Mutating a minibinder against a bacterial acetyltransferase family protein

The target was a bacterial acetyltransferase family protein: MWKLDIDQDTQLKLLELKDAEMLFALVDSCRPYLRQWLPWIDATQTVDNSRQFIEFGLQKFAANNGLEAGIWYKGQLAGVIGLHYIDRTNKKTSIGYWLAEPFQGYGLMTKACRALISYVFEQLQLNRVEIRVAVDNGKSRAIPERLGFVNEGVVREVEWLYDHFVDHIVYGMLAKEWA

The starting minibinder was: MSEAEKLYEELKNEVMELMSQGKPEKARQLVEDFKKAVANTDDEDIKEIVERLETLLIIFSFFYV

Predicted structure:
Amino acid sequence: MWKLDIDQDTQLKLLELKDAEMLFALVDSCRPYLRQWLPWIDATQTVDNSRQFIEFGLQKFAANNGLEAGIWYKGQLAGVIGLHYIDRTNKKTSIGYWLAEPFQGYGLMTKACRALISYVFEQLQLNRVEIRVAVDNGKSRAIPERLGFVNEGVVREVEWLYDHFVDHIVYGMLAKEWA
Amino acid sequence: MSEAEKLYEELKNEVMELMSQGKPEKARQLVEDFKKAVANTDDEDIKEIVERLETLLIIFSFFYV
């Protein structure tokens, strides 16, 4: 099964159907925190909803169109990171991620993003990685900024978040910029 | 499997394929077209398919944190 070893405590592993109960429990355990920026929290009402998400990720992976991986810290599922799609014509992808509240403060998402971006450029041989973040989501914005992504501008009112529209910043990284 | 379950599985797979190809607007249109086609149904299984597909569109769009 696909995985990336980051360090002794941290790895990325492709989400499997057997992870559905643990994934749902993680989401359910911190709904107010996750709901702040994630539009799908209210729609995730049962383990089957999380299983369907994992099935979607596995279908993308099998078709070479993306992947969804768990972030594992000291044997515990801490969050999710993935490739939303792989555009092979234009040699680009987009990374999405979230981390459960108890796992904040350990540098996990920066490590996870660095590992996945390196995989994208070195193994998949793509040219461009995008990260889109709500303008006011400072924690999520800090990740691409820390990794040296270029702020390429604002896409206005691009996402409906429960009861209001939010703007996104598009961050881009090119293969030739990645060290 | 019932006819309703077969229909849901087929539509789910089409939605998943479109979403995985980076075509979310086409996936949304597919679901909208189905909703319009069955707007006057009394069949509770068909109404449930609509709700399940709408949930999938939301769940598959979560990638921005």
């Amino acid at each position: 099964m696909w995985k990336l070893d980051i360090d002794q405590d941290t790895q990325l592993k492709l989400l499997e159907l057997k992870d559905a109960e643990m994934l749902f429990a993680l989401v359910d355990s911190c709904r107010p925190y996750l709901r702040q920026w994630l539009p799908w929290i209210d729609a995730t009402q049962t383990v089957d909803n999380s299983r369907q998400f994992i099935e979607f990720g596995l279908q993308k992976f099998a078709a070479n169109n993306g992947l969804e991986a768990g972030i594992w810290y000291k044997g515990q599922l801490a969050g999710v990171i993935g490739l939303h799609y792989i555009d092979r014509t234009n040699k680009k992808t987009s990374i999405g991620y979230w981390l459960a509240e108890p796992f904040q403060g350990y540098g996990l998402m920066t490590k996870a993003c660095r590992a996945l971006i390196s995989y994208v450029f070195e193994q998949l041989q793509l040219n461009r990685v995008e990260i889109r973040v709500a303008v006011d989501n400072g924690k999520s914005r800090a990740i691409p900024e820390r990794l040296g992504f270029v702020n390429e501008g604002v896409v206005r009112e691009v996402e409906w978040l429960y009861d209001h529209f939010v703007d996104h910043i598009v961050y881009g990284m090119l293969a030739k910029e990645w060290a | 499997m019932s006819e309703a379950e077969k229909l849901y599985e087929e539509l789910k797979n089409e939605v998943m394929e479109l979403m995985s190809q980076g075509k979310p607007e086409k996936a949304r249109q597919l679901v909208e077209d189905f909703k319009k086609a069955v707007a006057n149904t009394d069949d509770e299984d068909i109404k449930e398919i609509v709700e399940r597909l709408e949930t999938l569109l939301i769940i598959f769009s979560f990638f921005y944190v």

All structures, and the direction of every change in binding, came from computation and were not checked by experiment.

1. I59H was predicted to weaken binding relative to the starting design, which remained the incumbent. Ile59, in the binder's third helix, had rested against target Asn49 and Phe53, and the variant could not be placed reliably on the target. A polar imidazole was probably a poor substitute for a branched hydrocarbon beside that phenyl ring.

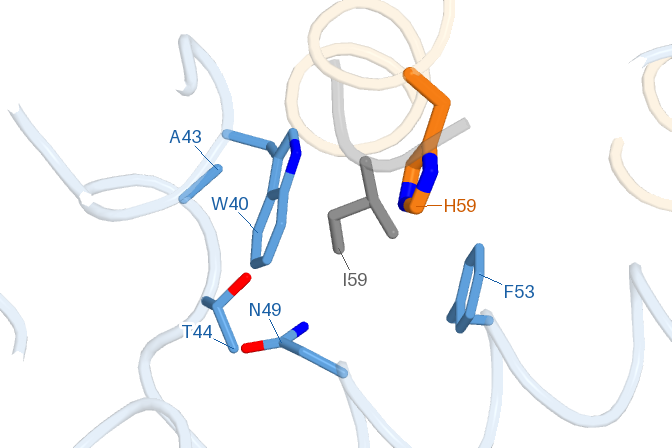
I59H overlaid on the earlier pose, with the old side chain gray, the new one orange, and target Trp40, Ala43, Thr44, Asn49 and Phe53 blue. In every panel, a dashed line is a polar contact in that particular model; the text goes by what most predictions agree on, which may be fewer bonds.

2. K12E/S20D/L56N/F60L was predicted to weaken binding greatly, and gave no dependable complex. In the incumbent, binder Lys12 had grazed target Gln52 and Glu55, while binder Ser20, Leu56 and Phe60 had met target Lys60, Gln52 and Phe56, respectively. Reversing a charge near Glu55 or making Leu56 polar could have hurt, but no single mutation could be blamed.

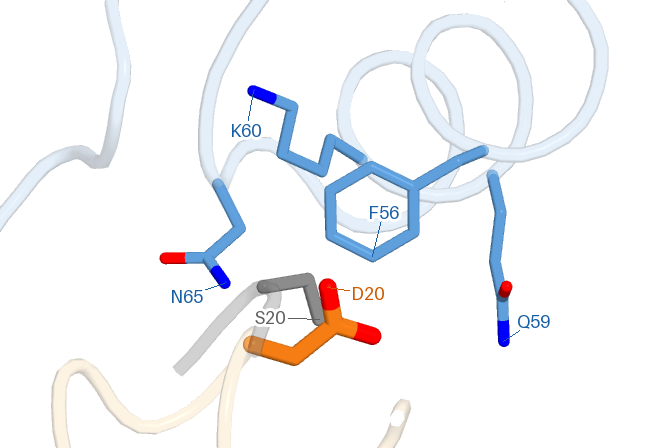
S20D with target Phe56, Gln59, Lys60 and Asn65.

3. K12N alone weakened predicted binding. The binder's lysine had only brushed target Gln52 and Glu55, yet without it the docking became uncertain. This suggested that a long, positive side chain near Glu55 mattered more than its light contact implied, since asparagine has neither the reach nor the charge.

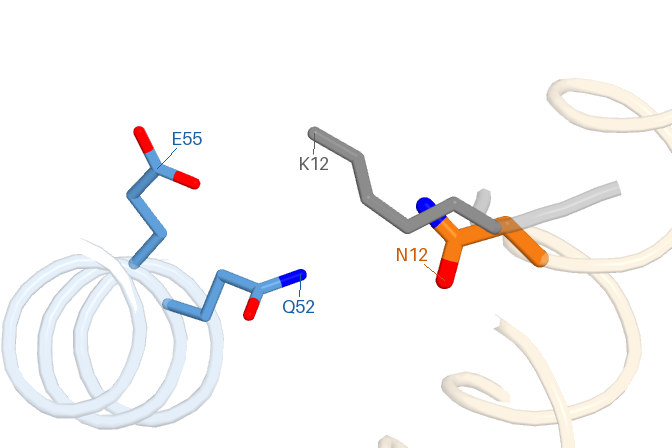
K12N with target Gln52 and Glu55.

4. For S20D/I58F/F62Y/F63E, the prediction was much weaker binding. Binder Ile58, Phe62 and Phe63 had together covered a largely aromatic patch of target Trp40, Ala43, Phe53, His84 and Trp98. Putting a carboxylate there was plausibly costly, although with several mutations and no trustworthy pose, the cause stayed open.

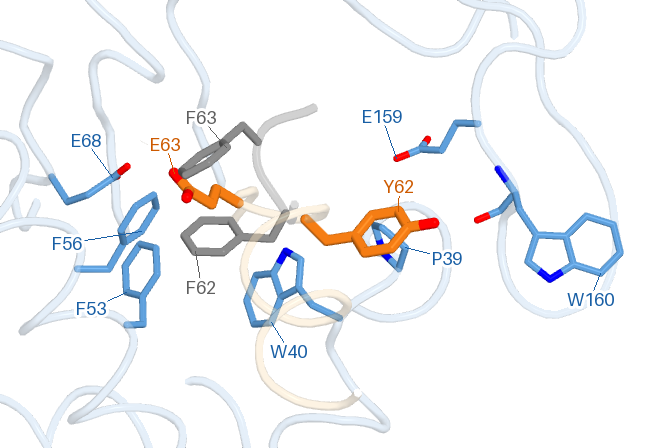
F63E and F62Y overlaid on the earlier pose, with target residues including Trp40, Phe53, Glu68 and Glu159.

5. L56F was predicted to weaken binding. Leu56 of the binder had lain against target Gln52, and no convincing arrangement emerged for its replacement. Both side chains are hydrophobic, so the size and rigidity of the ring seemed the likelier problem.

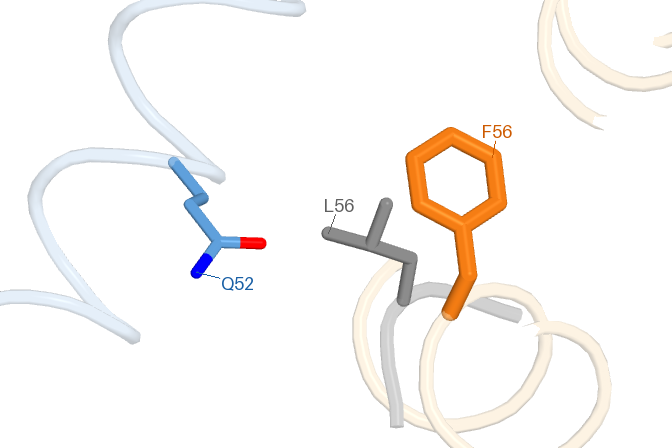
L56F with target Gln52.

6. F62W left predicted binding about the same and was not kept. Binder Phe62 had contacted target Trp40, Phe53 and Trp98, with a backbone hydrogen bond to Trp40. The tryptophan instead lay against target His84 and Tyr85, with a backbone hydrogen bond to His84. It apparently traded one aromatic neighbourhood for another of similar value.

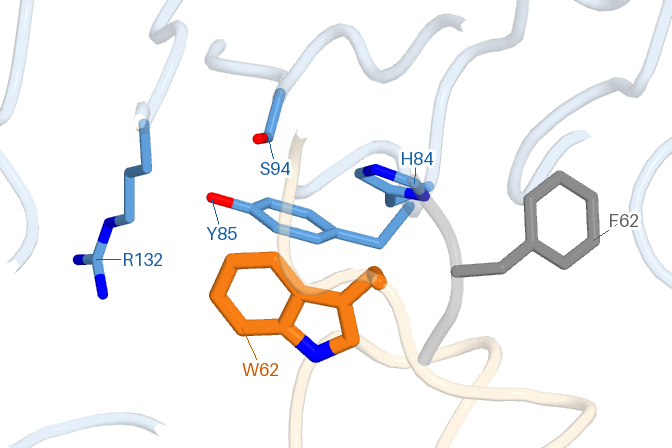
F62W, with the old binder overlaid on the new pose, beside target His84, Tyr85, Ser94 and Arg132.

7. F60L on its own was predicted to strengthen binding, and this variant became the incumbent. Binder Leu60 kept the contact with target Phe56, while in the first helix Met16 gained target Gln52 and Ser20 gained target Gln59. The smaller side chain may have let both binder helices settle more closely against the target helix. The same mutation had been part of variant 2, where its companions had evidently masked any benefit.

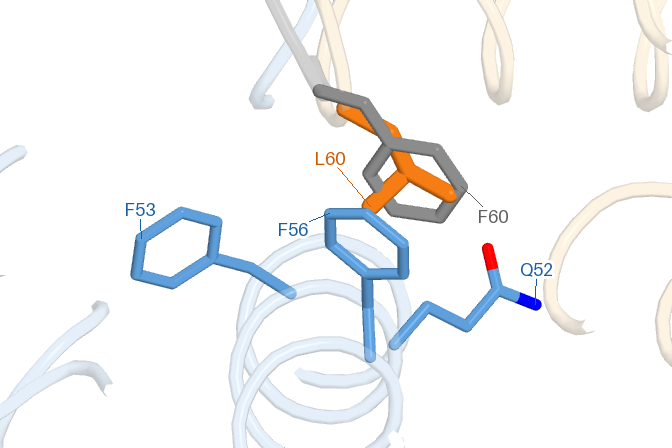
F60L with target Gln52, Phe53 and Phe56.

8. Y8T/M16H/L60W/F63H sharply weakened predicted binding against the new incumbent. Binder Tyr8 had hydrogen-bonded to target Gln52, Met16 had stretched across target Gln52, Glu55, Phe56 and Gln59, and Leu60 and Phe63 had met target Phe56 and His84, respectively. The variant had no reliable placement. A polar residue at 16 and a bulky one at 60 may have spoiled the fit around target Phe56, though neither was tested separately.

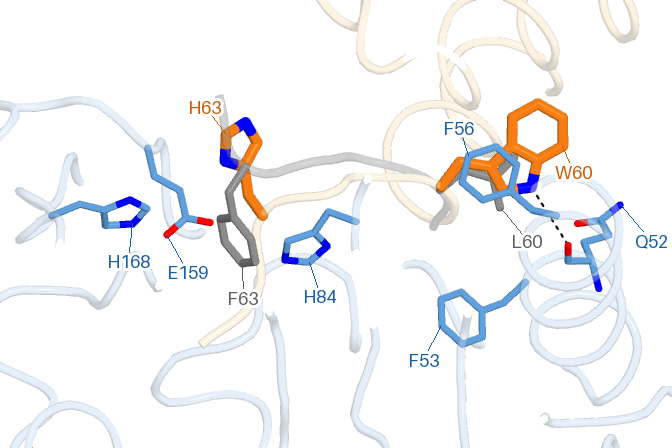
F63H and L60W with target residues including Gln52, Phe53, Phe56 and His84.

9. S20T made no appreciable difference to predicted binding, so serine stayed. The binder's threonine preserved a backbone hydrogen bond with target Asn65 but lost the serine's contacts with target Gln59 and Lys60. The contacts did not explain why that loss carried no evident cost.

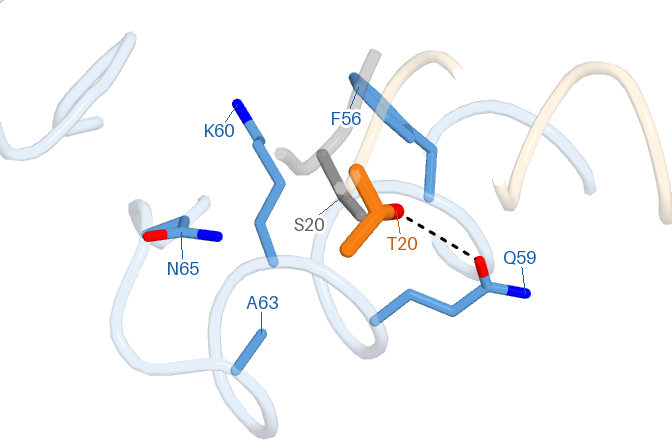
S20T with target Phe56, Gln59, Lys60, Ala63 and Asn65.

10. With L56Y, binding was predicted to weaken. The tyrosine still touched target Gln52, but the binder shifted, its Ile59 gaining target Thr44 and its Met16 losing Gln52. Together with L56F, this suggested that an aromatic ring fitted binder position 56 less well than leucine, with or without a hydroxyl.

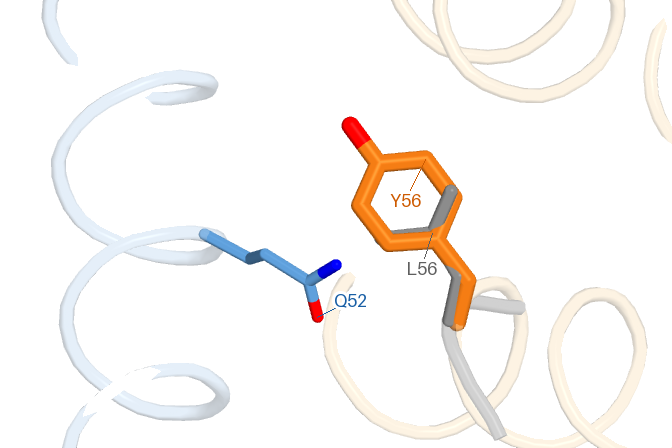
L56Y with target Gln52.

11. Y8S/I59N/F63Q/V65Y was predicted to weaken binding substantially. The binder moved, and its short Ser8 lost the tyrosine's hydrogen bond to target Gln52. Binder Asn59 hydrogen-bonded to target Thr44, where isoleucine had leaned on Ala43 and Asn49. Binder residue 63 moved from target His84 to Trp40 and Phe53, and residue 65 from target Arg132 to Leu38. Binder Leu60 and Phe62 also gained target Phe53 and Pro39, respectively, but the new contacts presumably could not repay the cost of putting amides in place of hydrophobic side chains.

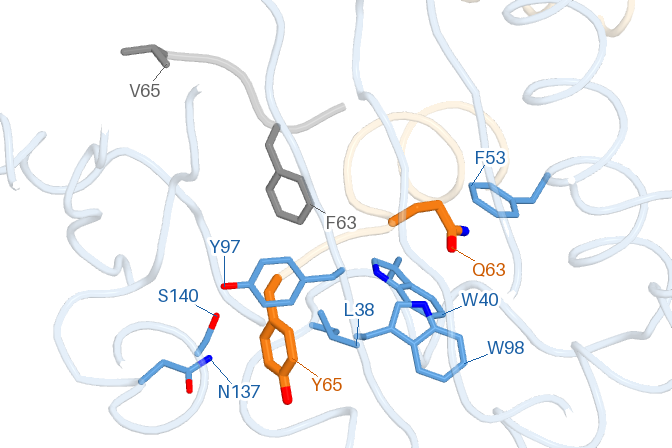
V65Y and F63Q, with the old binder overlaid on the new pose, among target residues including Leu38, Trp40, Phe53 and Trp98.

12. I58K/I59K/F62M/F63Y also caused a large drop in predicted binding, and the complex was poorly defined. Binder Ile58 had sat against target Trp40 and Ala43, Ile59 against target Ala43 and Asn49, and both phenylalanines against target His84. Burying lysines on this uncharged surface would be expensive, an inference consistent with the other polar replacements of Ile59.

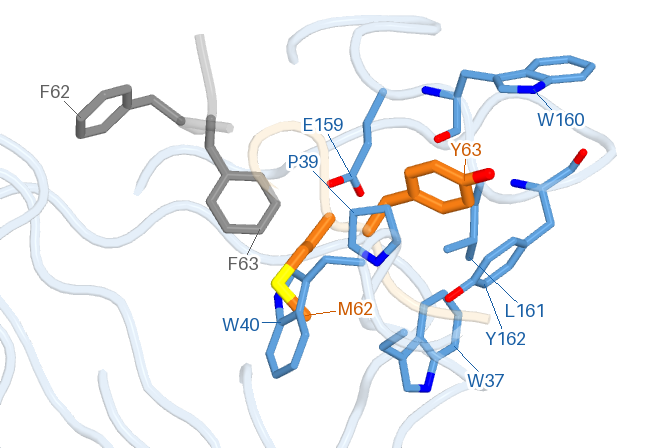
F63Y and F62M overlaid on the earlier pose, with target residues including Pro39, Trp40, Glu159 and Trp160.

13. Q21Y was predicted to leave binding essentially unchanged and was not carried forward. Binder Gln21 had just reached target Asn65, whereas the tyrosine rested on target Ala63. The position probably lay too near the rim for that exchange to matter.

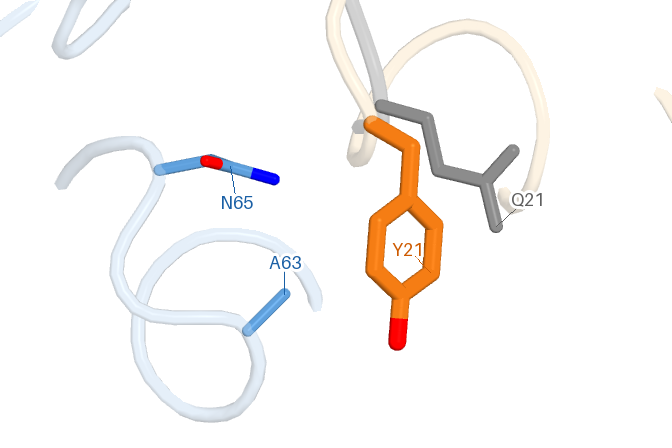
Q21Y with target Ala63 and Asn65.

14. M16I strengthened predicted binding and joined F60L in the incumbent. Binder Ile16 retained target Glu55, Phe56 and Gln59 but no longer reached Gln52, and binder Leu60 gained target Phe53. Isoleucine is shorter and less flexible than methionine, so it may have offered a firmer surface while letting the third helix fit better.

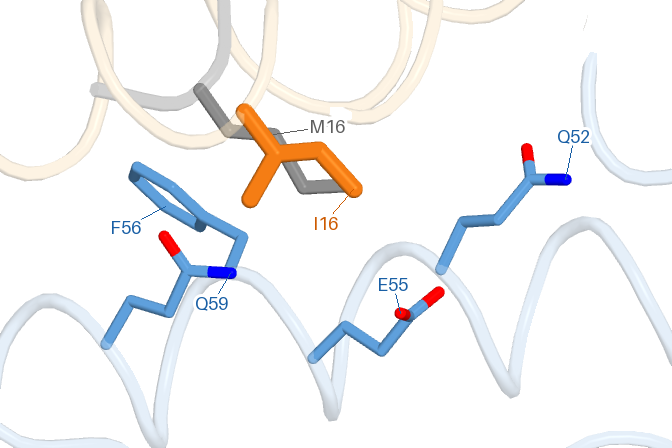
M16I with target Gln52, Glu55, Phe56 and Gln59.

15. Y8F/S20V/F62Y/V65Q was predicted to strengthen binding, and all four mutations entered the incumbent. Binder Phe8 lay against target Gln52 in place of the former hydrogen bond. Binder Val20 kept the serine's contacts with target Phe56, Gln59 and Lys60 and the backbone hydrogen bond with Asn65. Binder Tyr62 stayed on target Pro39 and Trp40 and added Glu159, while Gln65 only skimmed target His84, Tyr85 and Arg132. Extra nonpolar surface at 20 or longer reach at 62 may have helped, but neither was isolated. The gain came even though binder Glu9 approached the like-charged target Glu55, and binder Ile16, Leu56 and Ile58 lost target Glu55, Gln52 and Ala43, respectively.

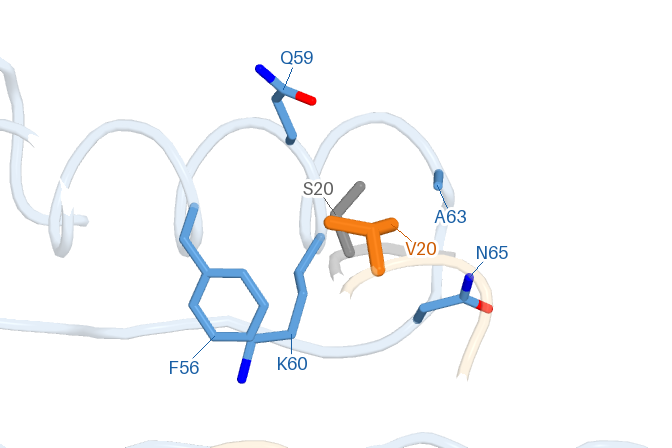
S20V with target Phe56, Gln59, Lys60, Ala63 and Asn65.

16. K12L/E17H/R52Y/Q65M was predicted to weaken binding severely. In this incumbent, binder Lys12 lay along target Gln52 and formed a salt bridge with Glu55. Neither Leu12 nor His17 held a lasting contact, and as the binder shifted, its Phe8 lost target Gln52 and its Ile16 lost target Phe56. Binder Tyr52 gained a hydrogen bond to target Gln52, and Met65 reached target Leu38 and Tyr97. Such gains apparently did not offset the loosened first helix, in keeping with K12N.

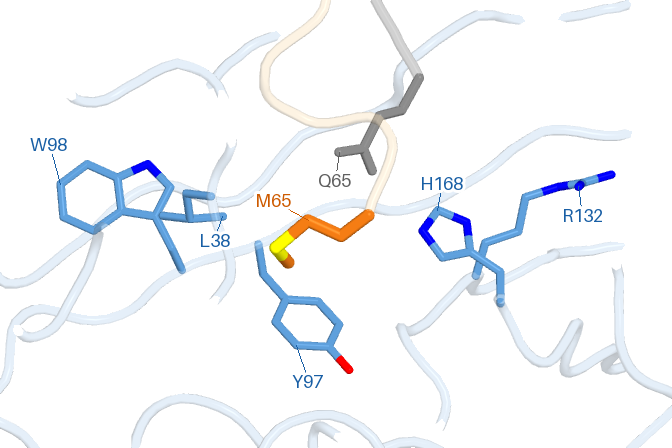
Q65M, with the old binder overlaid on the new pose, beside target Leu38, Tyr97, Trp98, Arg132 and His168.

17. K12Y/T55F/F63I/Q65E gave far weaker predicted binding, so the incumbent stood. In an altered pose, binder Tyr12 hydrogen-bonded to target Gln59 and the lysine's salt bridge was gone. Binder Phe55 spread from target Ala43 to Asn49 and Gln52, residue 63 left target Trp40 and Phe53 for Phe56 and His84, and Glu65 hardly engaged the target. Binder Arg52 now paired with target Glu55, but Phe8 lost target Gln52 and Ile16 lost target Gln59. A replacement salt bridge seemingly could not compensate for disturbing both helices.

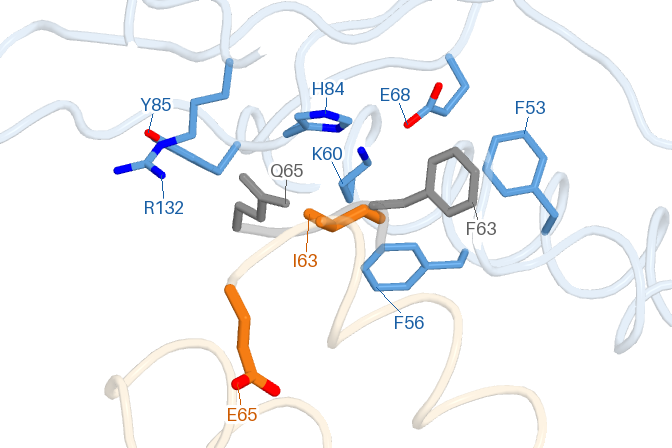
F63I and Q65E with target residues including Phe53, Phe56, His84 and Arg132.

The best design was variant 15, which carried Y8F/M16I/S20V/F60L/F62Y/V65Q and was predicted to bind far more strongly than the start, with a confidently modelled interface: MSEAEKLFEELKNEVIELMVQGKPEKARQLVEDFKKAVANTDDEDIKEIVERLETLLIILSYFYQ

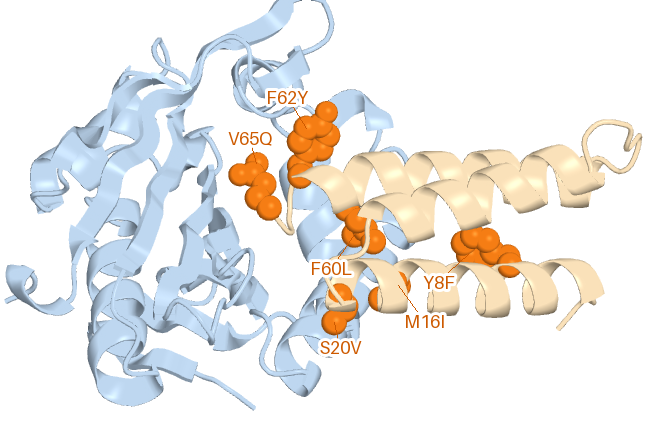
The final complex, with the target pale blue, the binder pale orange and the side chains that differ from the start as orange spheres.

The predictions favored compact aliphatic side chains along the target helix bearing Phe53 and Phe56. Binder Ile16, Val20 and Leu60 gathered with Met19 around Phe56, and the benefits of Ile16 and Leu60 were each shown by a single mutation. Nearby, the preferred design had Ile59 against target Ala43 and Asn49, Phe8 against target Gln52, and a positive Lys12 opposite target Glu55. It also kept aromatics at binder positions 62 and 63 for the patch around target Pro39, Trp40 and Phe53, although that evidence came mostly from combined mutations.

The predictions disfavored replacing binder Lys12, making Ile59 polar or charged, and putting an aromatic ring at 56. Leucine did better than phenylalanine at 60, and every variant that replaced Phe63 fared much worse, always alongside other changes. New contacts did not rescue the variants that shifted the binder and loosened its first helix from the target.